User: The target is the DUF5622 domain-containing protein from Desulfurococcaceae.
Target sequence: MGLKHGKYVYVDRLDGSYVKVRVLNIRFHKKTEEKIDVTNPTRYIVTGTVVSKPPARAIVISIEALPEEVRNLVRSV
Starting nanobody, numbered sequentially along the chain: DVQLVESGGGLVQAGGSLGLSCAASGTIFSFLDVGWYRQAPGKQREMVATSSSGGSTNYADSAKGRFTISRDNAKNTVYLQMNSLKPEDTAVYYCNYRLSVSGGYGDDYWGQGTQVTVSS
The structures here are computer predictions, and each effect is judged from the predicted binding interface, not from a measurement. The first step swaps Thr27 to Ile in CDR1, the first binding loop. What does Thr27 do beforehand?

Advisor: Binder Thr27 lies against target Lys35 and Ile36, and its side chain hydrogen-bonds to the backbone of Ile36. The swap is predicted to diminish binding, so the starting design remains the parent, meaning the best design so far. The model finds no reliable placement for Ile27. A likely reason is that isoleucine cannot make the hydrogen bond threonine made.

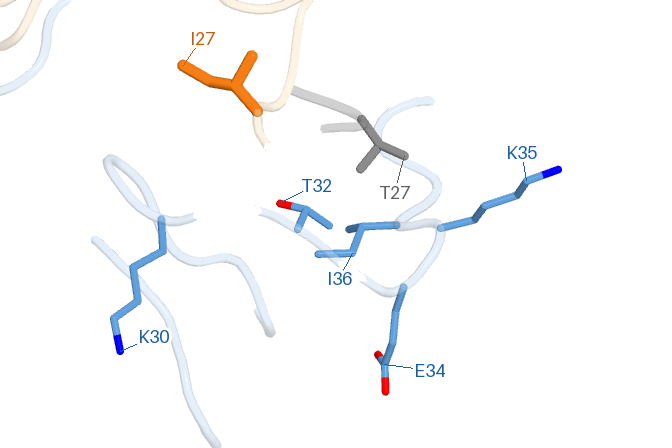
Thr27 to Ile, laid onto the earlier design's pose, near target Lys35 and Ile36, with the old side chain gray, the new one orange and the target blue. Dashes in these pictures mark polar contacts in a single prediction; the text goes by what most predictions agree on, which may be fewer bonds.

User: Next, Phe31 to Val, also in CDR1. What is at stake there?

Advisor: Phe31 fills a greasy patch on the target formed by Ile26, Phe28, Val38, Tyr44 and Ile61. With valine there, the design underperforms the parent in silico, and the parent is kept. Val31 has no dependable position in the model. Valine is smaller and not aromatic, so it probably fills the patch less well.

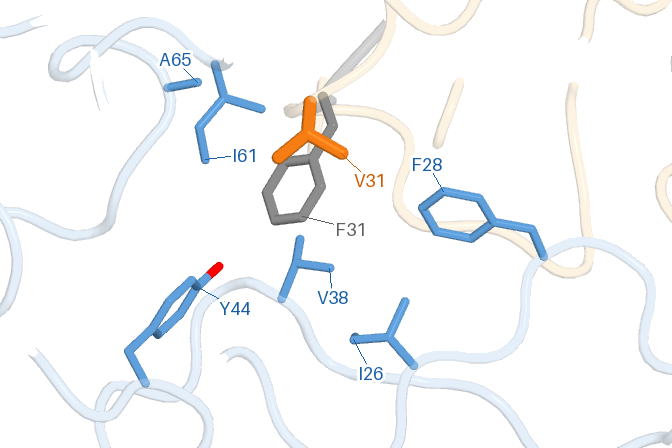
Phe31 to Val beside target Ile26, Phe28, Val38, Tyr44 and Ile61.

User: What about Gly54 to Asn, in CDR2?

Advisor: Gly54 sits at the rim, only grazing target Ser62 and Glu64. The swap leaves predicted binding about level, and the parent stands. Asn54 grazes the same two residues, while Thr27 loses its contact with Ile36. A position this lightly engaged probably has little influence with either residue.

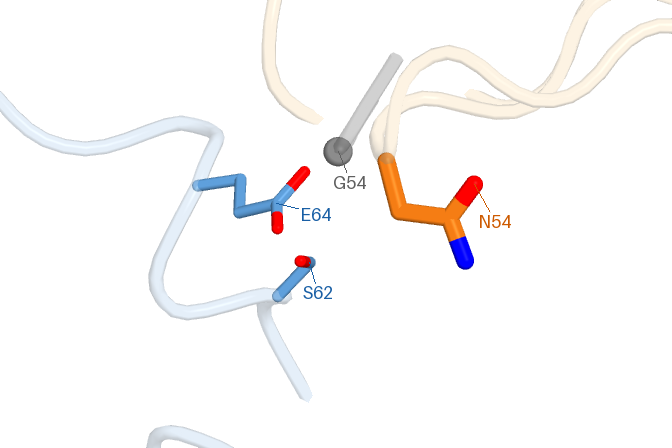
Gly54 to Asn near target Ser62 and Glu64.

User: The next step moves to CDR3, the longest loop, with Ser100 to Asp. What does Ser100 contribute?

Advisor: Its backbone pairs with the backbone of target Val60, on a strand. The modelled interface deteriorates sharply with aspartate, so the parent is unchanged. Asp100 is not placed with any confidence, so there are no new contacts to read, and the model does not show why the loss is so large.

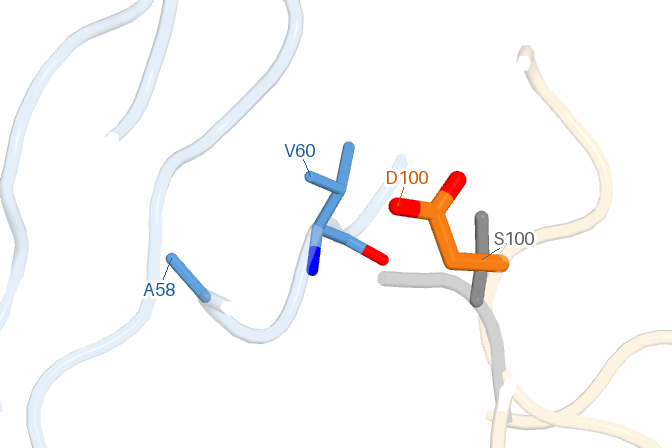
Ser100 to Asp, laid onto the earlier design's pose, near target Ala58 and Val60.

User: Now three swaps together: Phe31 to Trp, Val101 to Arg and Tyr105 to Phe. What did the old residues touch?

Advisor: Phe31 fills the greasy patch described earlier. Val101 rests against target Arg57, Ala58 and Ile59, and Tyr105 uses its backbone to hydrogen-bond to Arg57. Together, the swaps are predicted to boost binding, and this design becomes the parent.

Trp31 keeps most of the patch and adds Val9 and Val23, though it no longer contacts Tyr44. Arg101 keeps its neighbors and gains a side-chain hydrogen bond to the backbone of Arg57. Phe105 gives up the backbone bond but lies against Arg57. Larger side chains plausibly cover more of the target, but the step cannot show which swap matters most.

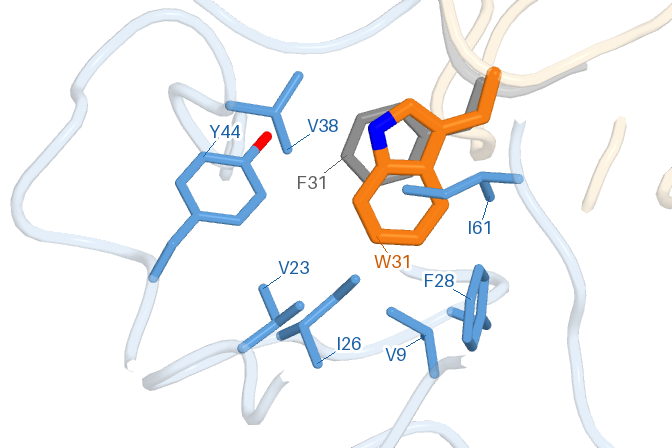
Phe31 to Trp among target Val9, Val23, Ile26, Phe28, Val38, Tyr44 and Ile61.

User: From that parent, try Tyr109 to Leu, near the end of CDR3. What is Tyr109 doing?

Advisor: It both hydrogen-bonds to and lies against target His29, in a loop. Leucine is predicted to diminish binding severely, so the parent holds. The model gives Leu109 no trustworthy placement. Leucine has neither tyrosine's aromatic ring nor its hydroxyl, which may be why His29 is poorly served.

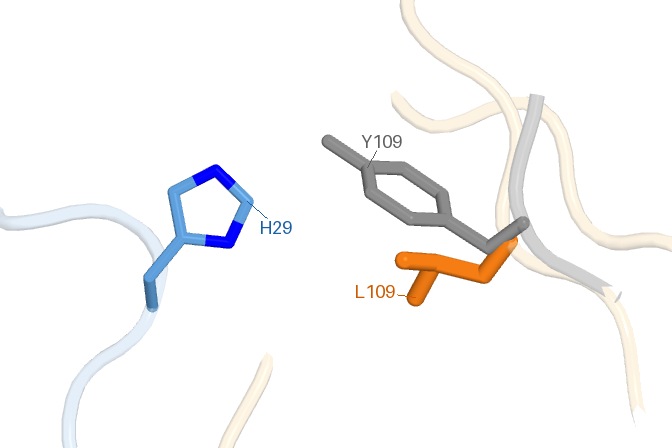
Tyr109 to Leu, laid onto the earlier design's pose, near target His29.

User: Back to position 100, this time Ser100 to Glu. Does the pairing with Val60 matter here too?

Advisor: Yes, Ser100 still pairs with Val60 through its backbone. Glutamate performs about as well as serine in silico, and the parent is not replaced. Glu100 keeps that pairing. Elsewhere, Thr27 regains Ile36 and Trp31 hydrogen-bonds to Tyr44, while Ile28 lets go of Val38. Because glutamate is tolerated, negative charge alone probably does not account for the aspartate result.

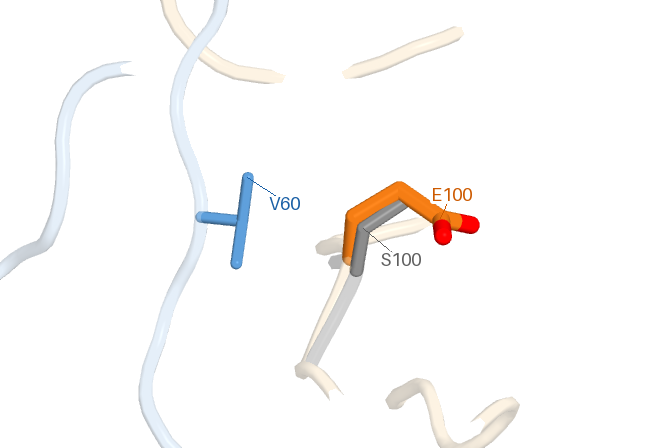
Ser100 to Glu near target Val60.

User: Then Gly26 to Leu, at the start of CDR1. What does a residue with no side chain contribute?

Advisor: Its backbone pairs with the backbone of target His29. With leucine instead, the modelled interface improves, and the new design becomes the parent. Leu26 itself has no lasting contact with the target. The gains lie elsewhere: Trp31 now touches and hydrogen-bonds to Tyr44, and the Ser102 side chain hydrogen-bonds to the backbone of Pro55. Ile28 loses Val38. Leucine's own contacts therefore don't explain the improvement.

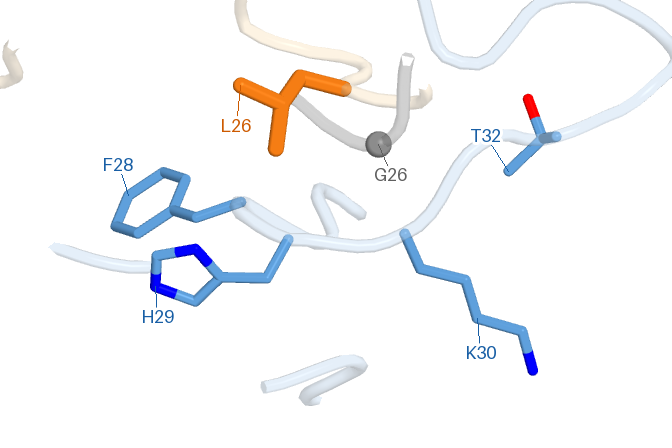
Gly26 to Leu near target Phe28, His29, Lys30 and Thr32.

User: Another triple: Gly54 to Leu, Ser102 to His and Tyr109 to Lys. What are they replacing?

Advisor: Gly54 still grazes Ser62 and Glu64. Ser102 rests on Pro54, hydrogen-bonds to the backbone of Pro55, and pairs backbone to backbone with Arg57 and Ala58. Tyr109 hydrogen-bonds to His29. The combination falls far below the parent in silico, and the parent stays. None of the three new residues is placed reliably. Losing Tyr109 may contribute, since leucine there was costly by itself, but the three effects cannot be separated.

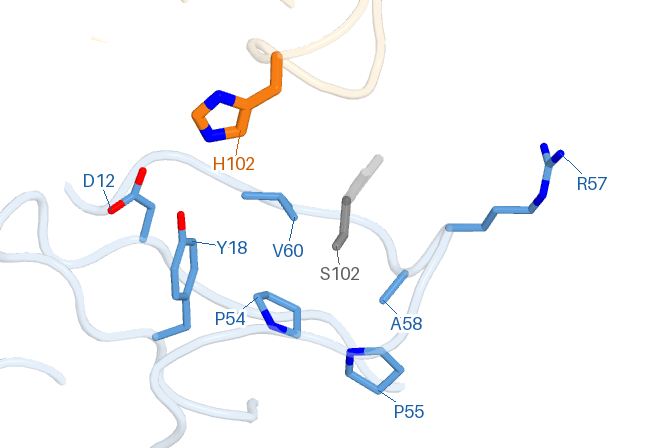
Ser102 to His, laid onto the earlier design's pose, near target Pro54, Pro55, Arg57, Ala58 and Val60.

User: Next is Thr27 to Gln. Has Thr27's role changed in this parent?

Advisor: It has: Thr27 now makes only light contact with Arg27, Lys30, Ile36 and Val38 of the target. The swap produces no real change in predicted binding, so the parent continues. Gln27's side chain hydrogen-bonds to the backbone of target Arg27, and it also reaches Thr32. Glutamine is polar like threonine, which may be why it is tolerated.

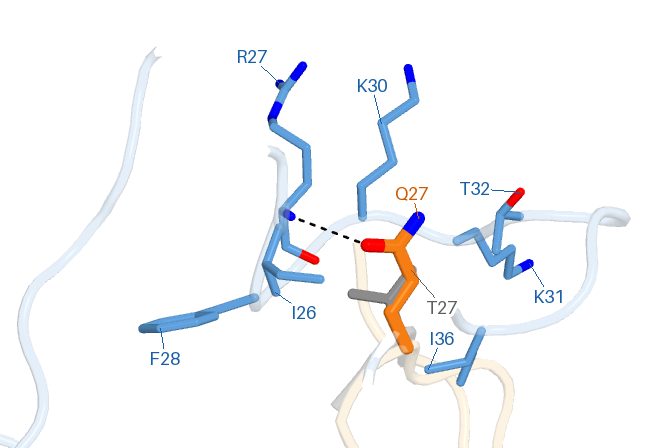
Thr27 to Gln near target Arg27, Lys30, Thr32 and Ile36.

User: Consider Trp31 to Phe, Phe105 to Trp and Tyr109 to Gln in one step. What do those three hold?

Advisor: Trp31 touches Val9, Val23, Phe28, Val38, Tyr44 and Ile61, and hydrogen-bonds to Tyr44. Phe105 lies against Arg57, and Tyr109 hydrogen-bonds to His29. The set is predicted to diminish binding by a wide margin, leaving the parent in place. The model settles on no position for any of the new side chains. All three contact points change at once, so the drop cannot be assigned to one of them.

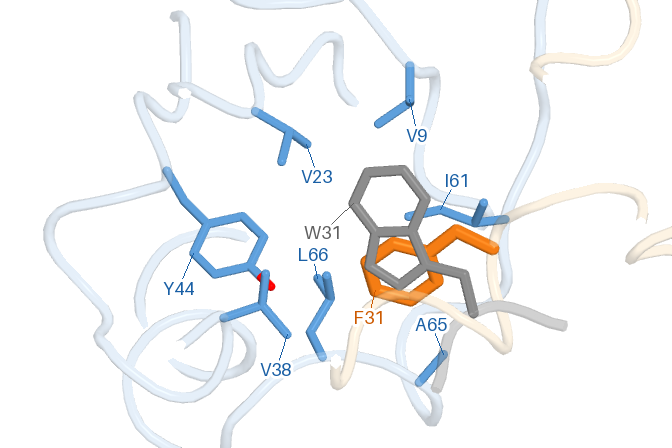
Trp31 to Phe among target Val9, Val23, Val38, Tyr44 and Ile61.

User: Another set has Leu26 to Gly, Trp31 to Phe and Arg101 to Tyr. What would be given up?

Advisor: Leu26 has no lasting contact, Trp31 holds the greasy patch and Tyr44, and Arg101 hydrogen-bonds to the backbone of Arg57 while touching Arg57, Ala58 and Ile59. This design greatly underperforms the parent, which is retained.

Phe31 keeps most of the patch but loses Val9 and the hydrogen bond to Tyr44. Tyr101 keeps its three neighbors and hydrogen-bonds to His29 instead. Ser102 loses its backbone pairing with Arg57, while Leu99 gains Phe28. Phenylalanine cannot replace tryptophan's side-chain hydrogen bond, which may be part of the cause, but the swaps are not separated.

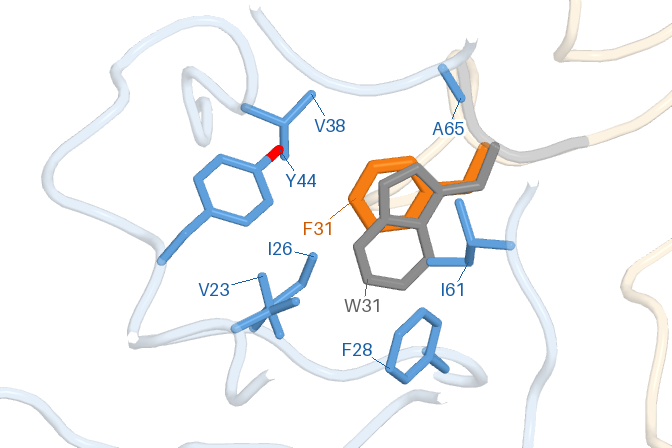
Trp31 to Phe among target Val23, Phe28, Val38, Tyr44 and Ile61.

User: What happens with Ser102 to Asp alone?

Advisor: Ser102 has the contacts described before: Pro54, the backbone of Pro55, and backbone pairing with Arg57 and Ala58. The modelled interface deteriorates greatly, and the parent remains. Asp102 keeps Pro54 and both backbone pairings, losing only the hydrogen bond to Pro55. That seems a small change for so large a drop; the cost of placing a negative charge against this largely nonpolar stretch may add to it.

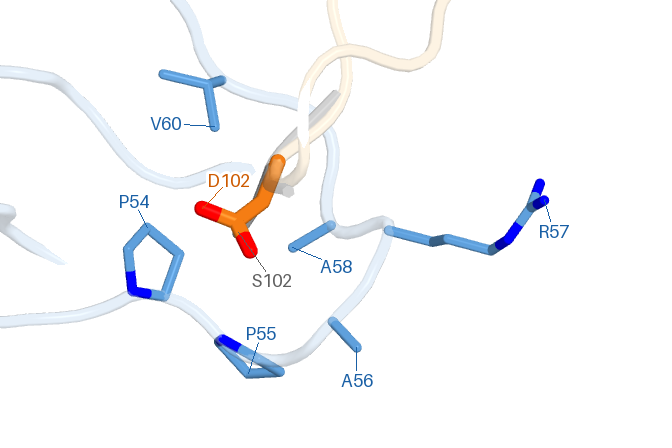
Ser102 to Asp near target Pro54, Pro55, Arg57 and Ala58.

User: Position 100 again, now Ser100 to Asn. Is Ser100 still paired with Val60?

Advisor: It is, backbone to backbone. Asparagine outperforms serine in silico, and the design carrying it is the new parent. Asn100 keeps the same pairing, while Ser102 drops its hydrogen bond to the backbone of Pro55. The listed contacts don't explain the gain.

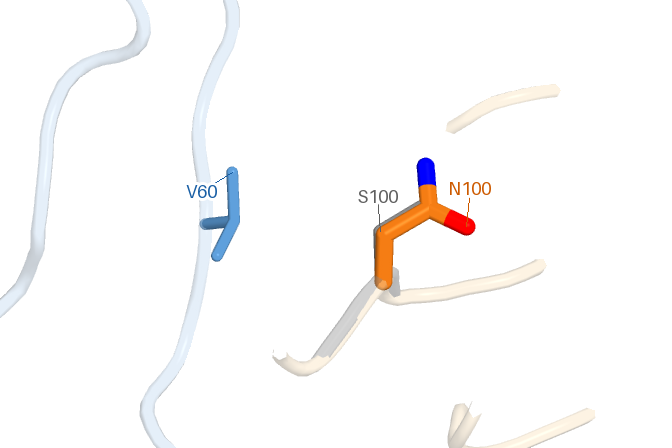
Ser100 to Asn near target Val60.

User: And from there, Asn100 to Leu?

Advisor: Asn100 has that one backbone pairing with Val60. Leucine is predicted to weaken binding, so asparagine is kept. Leu100 preserves the pairing, which means the difference must come from something else. Leucine is close to asparagine in size but nonpolar, so a polar side chain is probably preferred here.

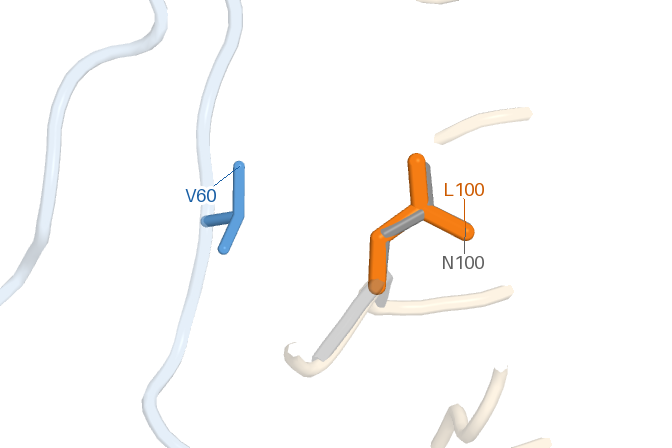
Asn100 to Leu near target Val60.

User: How about Ser102 to Ile?

Advisor: In this parent, Ser102 touches Pro54, hydrogen-bonds to its backbone, and pairs backbone to backbone with Arg57 and Ala58. Isoleucine comes out roughly even with serine in the predictions, and the parent is not displaced. Ile102 keeps both pairings and spreads over Tyr18, Pro54, Pro55, Ala56, Ala58 and Val60, but loses the side-chain hydrogen bond. Added greasy contact may offset the lost polar one.

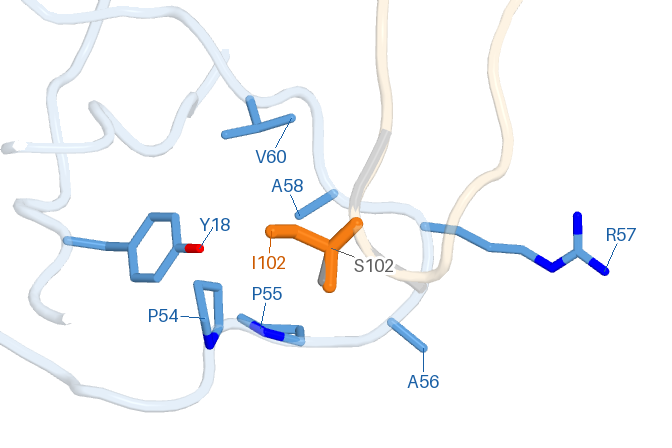
Ser102 to Ile near target Tyr18, Pro54, Pro55, Ala56, Ala58 and Val60.

User: One more triple: Ile28 to Trp, Phe105 to Leu and Tyr109 to Phe. What do the old residues touch?

Advisor: Ile28 touches Phe28, Phe105 lies against Arg57, and Tyr109 rests on His29. The trio underperforms the parent in silico and is not carried forward. Trp28 reaches Ile26, Phe28 and Val38, but Leu105 and Phe109 make only slight contact with Arg57 and His29. Weaker contact at those two sites may outweigh the gain at 28, though the step does not isolate any swap.

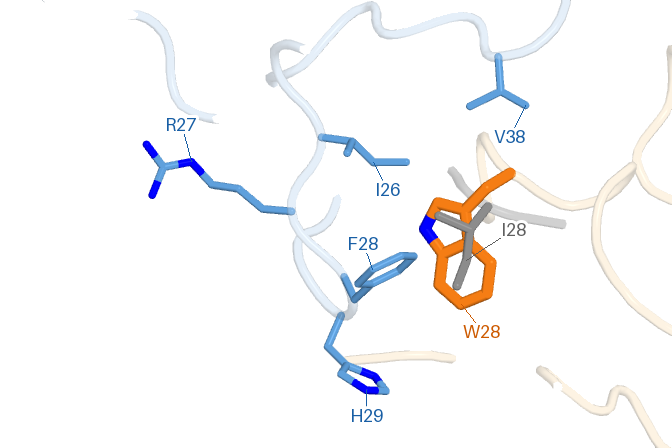
Ile28 to Trp near target Ile26, Phe28 and Val38.

User: And Leu26 to Lys?

Advisor: Leu26 only brushes Phe28 and His29. Lysine leaves predicted binding essentially unchanged, so the parent keeps leucine. Lys26 leaves those residues and lies against Glu33. Their opposite charges should attract, but no clear benefit appears.

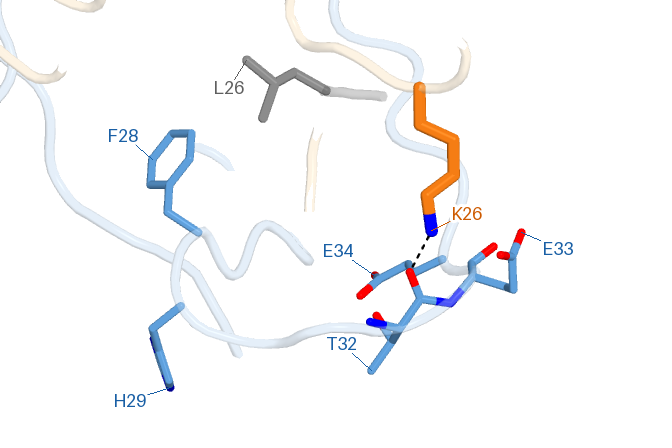
Leu26 to Lys near target Phe28, His29 and Glu33.

User: Which design is best overall, and what does this target want from a binder?

Advisor: The best is the parent with Leu26, Trp31, Asn100, Arg101 and Phe105, predicted to bind far better than the start.
Final sequence: DVQLVESGGGLVQAGGSLGLSCAASLTIFSWLDVGWYRQAPGKQREMVATSSSGGSTNYADSAKGRFTISRDNAKNTVYLQMNSLKPEDTAVYYCNYRLNRSGGFGDDYWGQGTQVTVSS

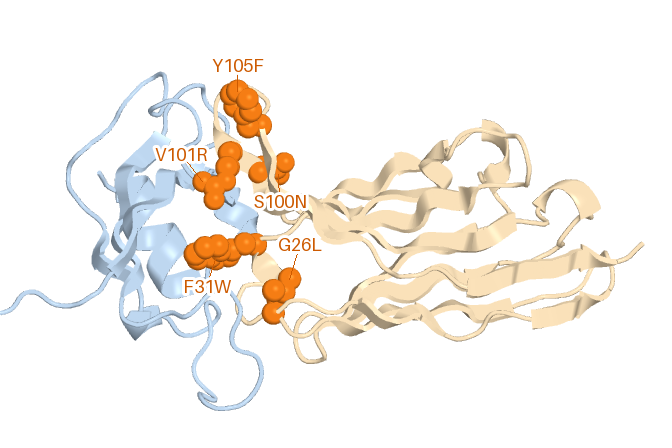
The whole final complex, with the target pale blue, the binder pale orange, and side chains that differ from the start as orange spheres.

The predictions favor a large aromatic side chain at 31, set into the patch of Val9, Val23, Phe28, Val38 and Ile61, with tryptophan also hydrogen-bonding to Tyr44. Valine is too little there; phenylalanine replaced tryptophan only within sets that did poorly. At 109, keep tyrosine against His29: leucine alone is very costly, and lysine, glutamine and phenylalanine appear only in sets that lost ground.

Along the Pro54 to Val60 stretch, position 100 favors asparagine. Leucine is worse, aspartate much worse than serine, and glutamate about equal to serine. Position 102 accepts serine or isoleucine, but not aspartate. Arg101 and Phe105 both engage Arg57, though they arrived together with Trp31, so their separate worth is unknown.

At 27, favor a polar residue such as threonine or glutamine over isoleucine. Leucine at 26 helps for reasons its contacts don't show, and lysine does as well. Position 54 matters little with asparagine. In short, the predictions favor filling the greasy patch, keeping tyrosine on His29, and avoiding aspartate where CDR3 pairs with the target's backbone.